The target is an Lrp/AsnC family transcriptional regulator from Actinomycetes.

Target sequence: MATIERLSDLDRQILALLQQDGRRSFADIGREVGLSTPAVKRHVDKLEAAGVIRGYTAVVDASRLGLGFEAIAEVYCADRTAPHDVLASVEGIPEVVSAVTVSGEPDAVLRVQVDDVRHLERLIETLRRRPNVVRTRTMIVLSVLVDRPTALPN

Starting minibinder: SPDEEEFRENFEDFLEAVENGDFDLAKDLFNKLLALYQGFRDNGREAKPSEMKKAAKLFIRIIDGLQ

The two are predicted to dock like this:
């Protein structure tokens, strides 16, 4: 199926406004970009149908929920572990907010958010007990320097 | 500043706890150090980066079960 060949300037502006505030009304967007409310809706509907907008969600500050302790865990798995088996190793661990397989030495890199040091320790022990996990290596996130939405292409 | 002094005191206690093998105390002190450091960063202050990194390196040895 055809995809957006090039993001129009108008669609870029609409996306940028929604990336800043997903609750912004179509009327407000229309005032910013010079469109009627129904016209904004048609543009947004098209972007959603094309899968450019995959959804809307709340951006939550984990530290204000007591989850300000973040770590990166490298996971090393047994030889010939398939990506599905790596996924199974982290399945059911809600503290893992991101997991990717990588081409480097570890099989996967996880981003985890926990209450504190002792919570992190329990999480790492849980990971190490998974059948395919041979070892882990932990790094503590000391600070976040940049966390921003996808850069919209010109 | 009072919070930088609090960091310094907790950092010295952390190093002593690690040296003495009091890893329960070291873990508790590390939580305090990280919270203070994140407060510095949230306020745009660049206090204690080398000390925080040193504490994190020592703490990782405890978490990864190598000690």
């Amino acid at each position: 199926m055809a995809t957006i060949e090039r993001l129009s300037d108008l669609d870029r502006q609409i996306l940028a406004l929604l990336q800043q505030d997903g609750r912004r009304s179509f009327a407000d967007i229309g005032r910013e970009v010079g469109l009627s409310t129904p016209a904004v809706k048609r543009h947004v509907d098209k972007l959603e149908a094309a899968g450019v907008i995959r959804g809307y969600t709340a951006v939550v500050d984990a530290s204000r929920l007591g989850l300000g302790f973040e770590a990166i865990a490298e996971v090393y798995c047994a030889d010939r572990t398939a990506p599905h088996d790596v996924l199974a190793s982290v399945e059911g661990i809600p503290e893992v907010v991101s997991a990717v397989t990588v081409s480097g030495e570890p099989d996967a890199v996880l981003r985890v958010q926990v209450d504190d040091v002792r919570h992190l320790e329990r999480l790492i022990e849980t990971l190490r007990r998974r059948p395919n996990v041979v070892r882990t290596r932990t790094m503590i996130v000391l600070s976040v320097l940049v966390d921003r939405p996808t850069a919209l292409p010109n | 500043s009072p919070d930088e002094e609090e960091f310094r005191e907790n950092f010295e206690d952390f190093l002593e706890a690690v040296e003495n093998g009091d890893f329960d105390l070291a873990k508790d002190l590390f939580n305090k150090l990280l919270a203070l450091y994140q407060g510095f960063r949230d306020n745009g202050r660049e206090a204690k980066p080398s000390e925080m990194k040193k504490a994190a390196k020592l703490f990782i040895r405890i978490i990864d079960g190598l000690q």

All structures and changes in binding described here are computed, not measured.

How do L34→M and F59→M together affect predicted binding? The binder's L34, on helix 2, touches target F69 and L142, while its F59, on helix 3, touches target V117 and I140. Predicted strength rises sharply, making this the template for further edits. The methionines keep only F69 and V117 respectively, but binder N31, K53 and I63 gain contacts. Flexible side chains may let the helices settle better, though neither edit can be credited alone.

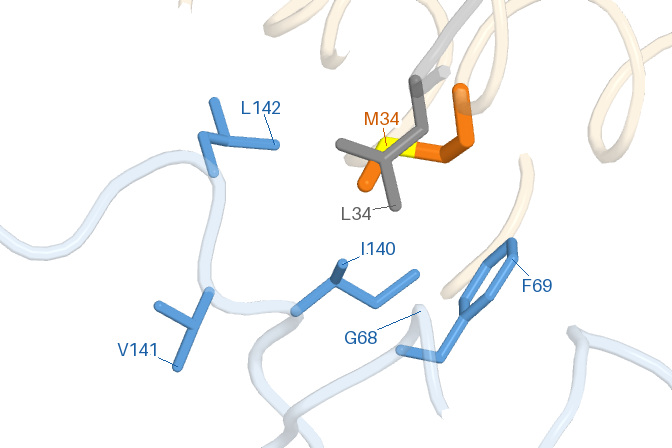
L34→M near target F69 and L142, with the old side chain gray, the new one orange and target residues blue. Each close-up shows one of several predicted models, with close polar atoms joined by dashes; some don't hold up in repeat predictions, and the text doesn't count them.

What would you expect from N31→K with R41→Y? Binder N31 hydrogen-bonds to the target's V117 backbone, and binder R41 rests against target S143. Predicted binding declines, so the template stays. The tyrosine adds target L145, but the lysine loses the backbone bond, a plausible cause of the drop.

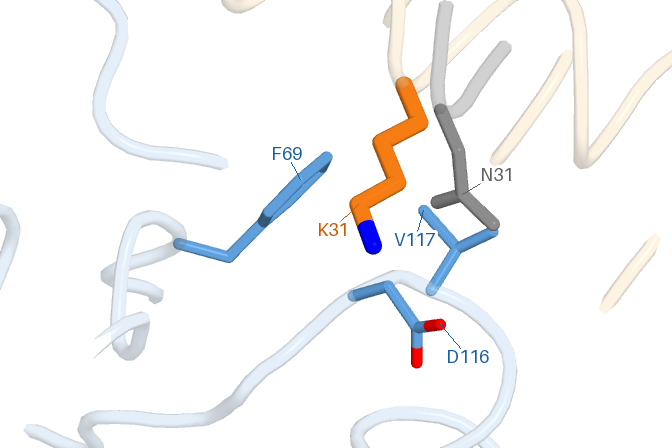
N31→K beside target D116 and V117.

Binder M34 touches target F69. Is it true that M34→Y would impair recognition? No, predicted recognition improves, and the template takes the edit. Tyrosine keeps that contact, reaches target I140 and hydrogen-bonds to the target's V141 backbone. A ring tipped with a hydroxyl seems to suit this greasy patch edged by exposed backbone.

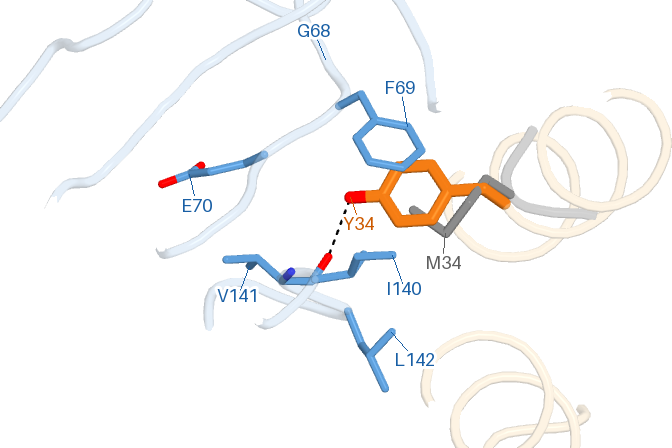
M34→Y among target F69, I140 and V141.

Does K53→R, at a helix 3 lysine lying against target L142, improve recognition? No, the prediction is about the same, and lysine stays. Arginine touches the same leucine, probably because both side chains offer a similar hydrocarbon stalk.

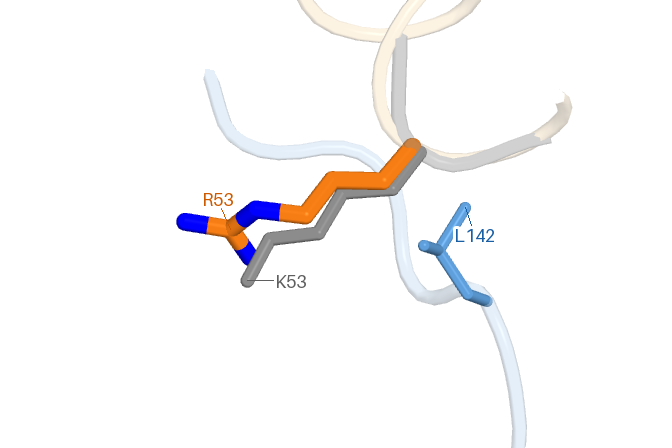
K53→R next to target L142.

Is K27→T better, worse or the same as the template? Binder K27 lies against target V117 and R118 and forms a salt bridge with target E121. The prediction is far worse. Threonine preserves the packing but loses the bridge, suggesting that lysine's reach and charge matter despite the positive R118 nearby.

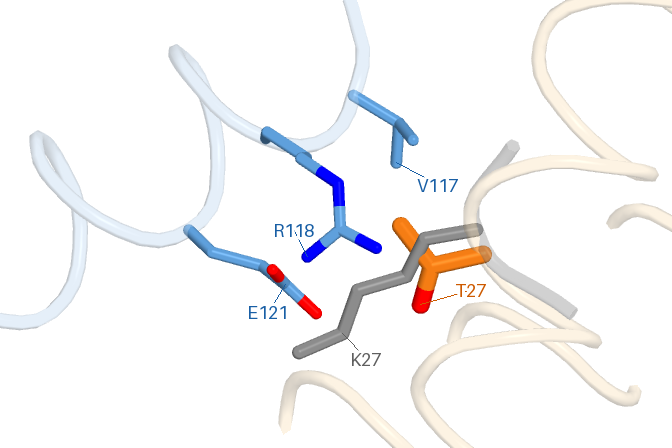
K27→T near target V117, R118 and E121.

What is the impact of F30→G with A56→G? Binder F30 sits against target F69, V117 and I140, and binder A56 also meets I140. Predicted binding weakens. Position 30 loses steady contact, and position 56 only grazes I140. Lost packing and glycine's tendency to loosen helices could both contribute.

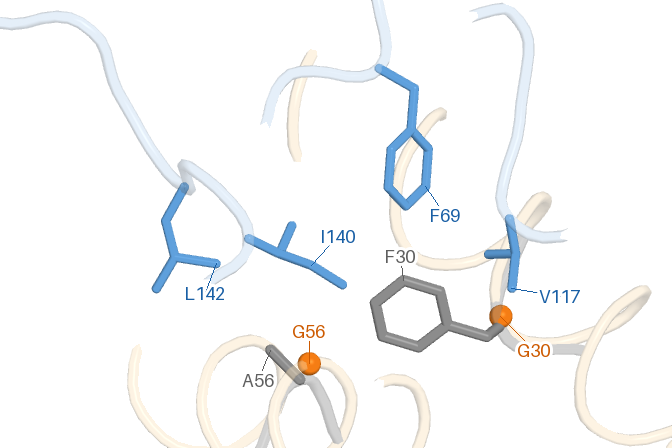
F30→G and A56→G facing target F69, V117 and I140.

Binder D64 forms a salt bridge with target R128 and hydrogen-bonds to target T138. What would you anticipate from D64→Q? Essentially no predicted change, so aspartate remains. Glutamine gives up the bridge but still bonds to the T138 backbone, which suggests the charge is dispensable.

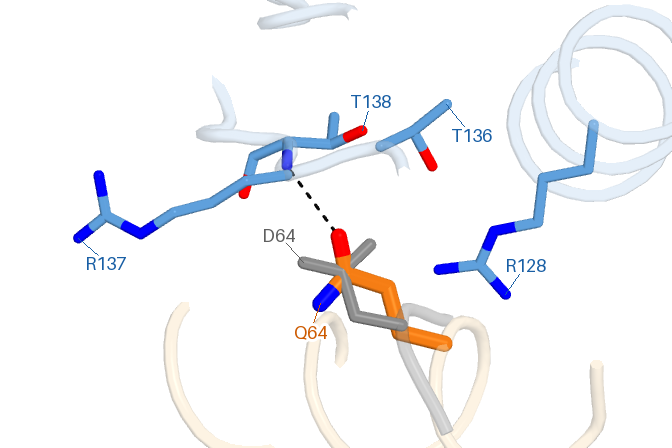
D64→Q beside target R128 and T138.

F30→M removes the ring that meets target F69, V117 and I140. Would that impair recognition? No, modelled recognition holds steady, and the template is unchanged. Methionine keeps only V117, so the ring's wider coverage appears optional.

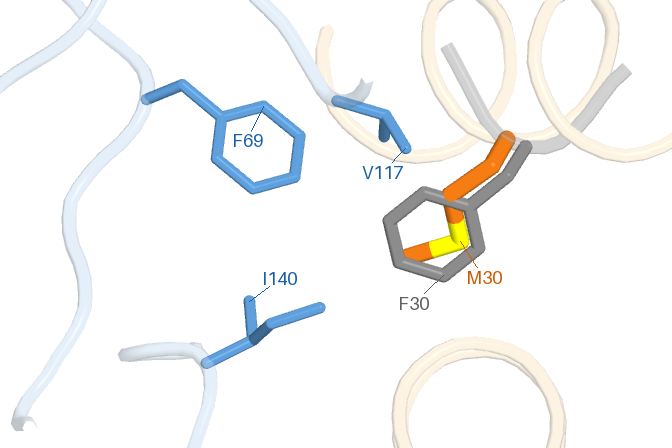
F30→M near target F69, V117 and I140.

Does I60→F improve recognition, given that the isoleucine already touches target T138, M139 and I140? No, predicted recognition worsens. Phenylalanine adds target F69 and L120, but binder M59 loses target I140 and binder I63 loses target L120. The ring may gain its contacts by crowding out its neighbours.

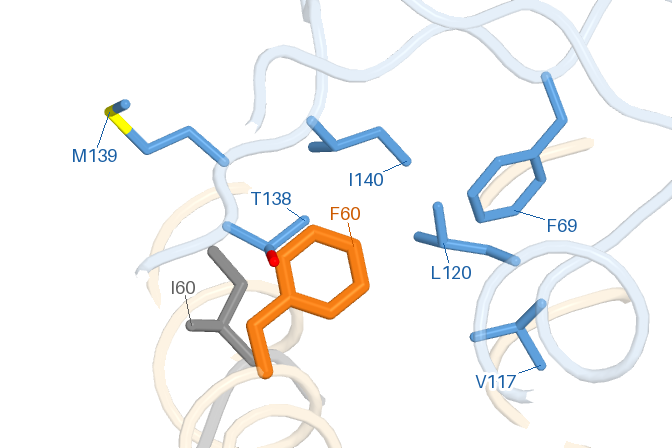
I60→F among target F69, L120, T138 and I140.

Binder A56 tucks against target I140. Is A56→L better, worse or the same? Far worse, by prediction. Leucine reaches target L142 as well, while binder K53, M59 and I60 each lose a contact. There is probably too little room here for a large side chain.

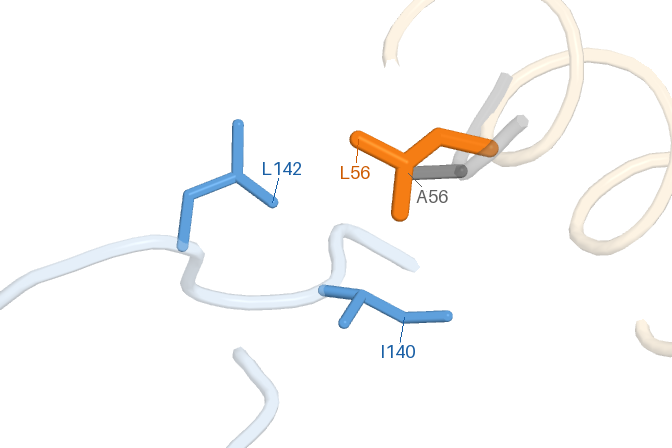
A56→L facing target I140 and L142.

What happens when K27→M is paired with Y34→F? In the template, the lysine pairs with target E121 and the tyrosine bonds to the target's V141 backbone. Computed binding strength falls. Methionine touches E121 without a salt bridge, and phenylalanine retains only target F69. Either lost polar link could be responsible, and this round cannot separate them.

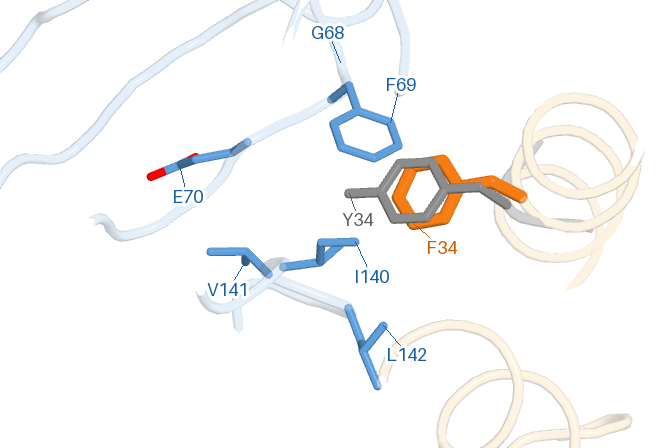
Y34→F near target F69, I140 and V141.

Suppose you try N31→F with R41→A, where the asparagine touches target D116 and bonds to the V117 backbone, and the arginine meets target S143. What would you expect? A steep decline in predicted binding. Phenylalanine keeps only D116, and alanine makes no lasting contact. The missing backbone bond is again a suspect, though neither edit is tested alone.

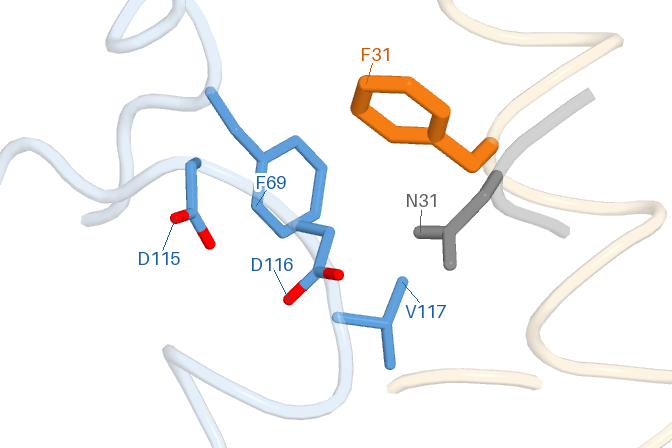
N31→F beside target D116 and V117.

Is it true that F30→L, replacing the ring against target F69, V117 and I140, would hurt recognition? No, the prediction hardly moves, and the template keeps phenylalanine. Leucine holds on to F69 and V117, so a sizeable hydrophobic side chain seems sufficient.

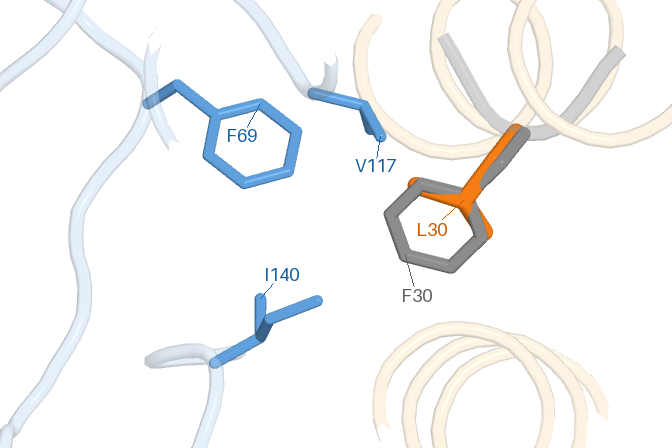
F30→L facing target F69, V117 and I140.

Do D28→W and F30→V improve recognition? Binder D28 forms a salt bridge with target R118, while binder F30 covers target F69, V117 and I140. No, modelled recognition worsens. Tryptophan finds no stable partner, and valine reaches only V117. The cost could come from the lost bridge, valine's shorter reach or both.

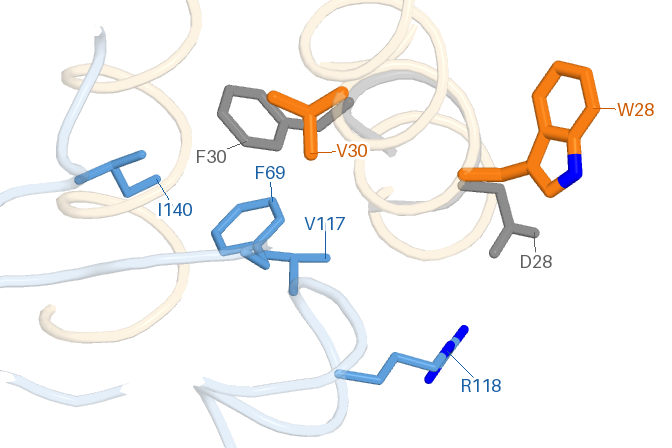
D28→W and F30→V near target F69, V117 and R118.

How does I60→A compare with the template, whose isoleucine lies along target T138, M139 and I140? It is predicted to bind better and becomes the template. Alanine touches only T138, and binder D64 loses its salt bridge to target R128. Those contacts don't explain the gain, but given the phenylalanine result, less bulk may let helix 3 sit more comfortably.

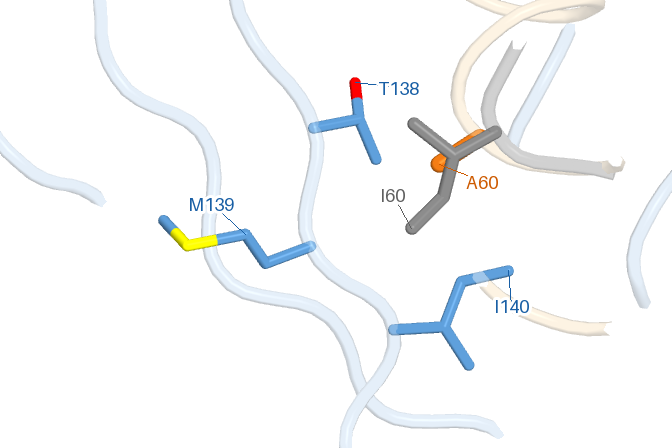
I60→A beside target T138, M139 and I140.

What effect does R41→I have, where the arginine leans on target S143? Predicted binding is essentially unaffected, and the edit is not kept. Isoleucine makes the same contact, which apparently needs no charge.

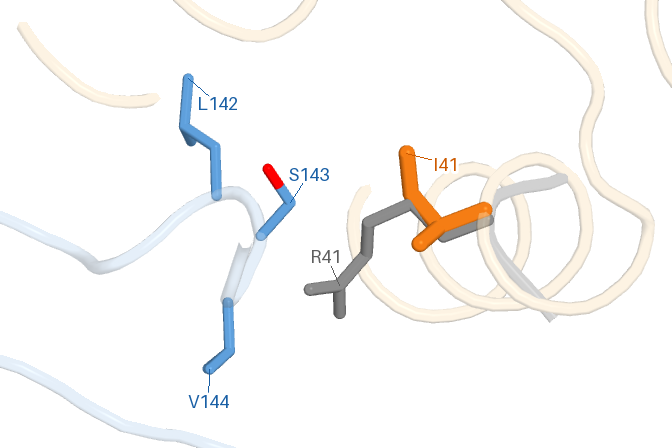
R41→I near target L142, S143 and V144.

The best design overall carries L34→Y, F59→M and I60→A, and is predicted to bind far better than the start: SPDEEEFRENFEDFLEAVENGDFDLAKDLFNKLYALYQGFRDNGREAKPSEMKKAAKLMARIIDGLQ

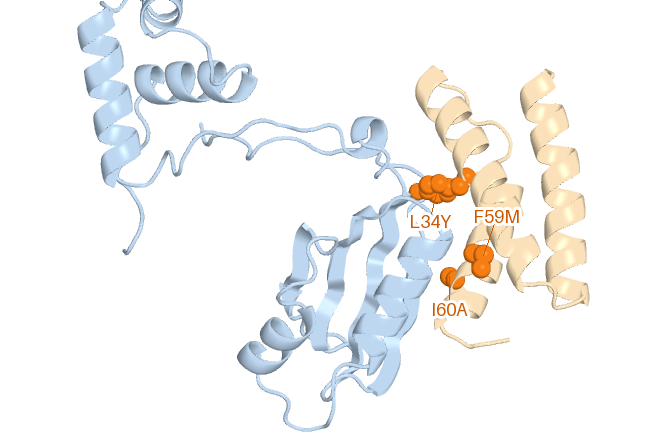
The final complex, with the target pale blue, the binder pale orange and side chains that differ from the start as orange spheres.

The predictions favor a binder that covers the target's hydrophobic F69, V117 and I140 and anchors itself with polar links around them. On binder helix 2, that means tyrosine at 34 for packing and backbone bonding, lysine at 27 to pair with target E121, and phenylalanine, leucine or methionine at 30. Binder N31 and D28 also look worth keeping, though that evidence comes from paired edits.

On helix 3, the predictions favor alanine at 56 and 60, with methionine at 59 supported only as part of a pair. Binder positions 41, 53 and 64 tolerate the single substitutions tried. Avoid bulk at 56 and 60, glycine at both 30 and 56, and edits that sacrifice the polar anchors on helix 2.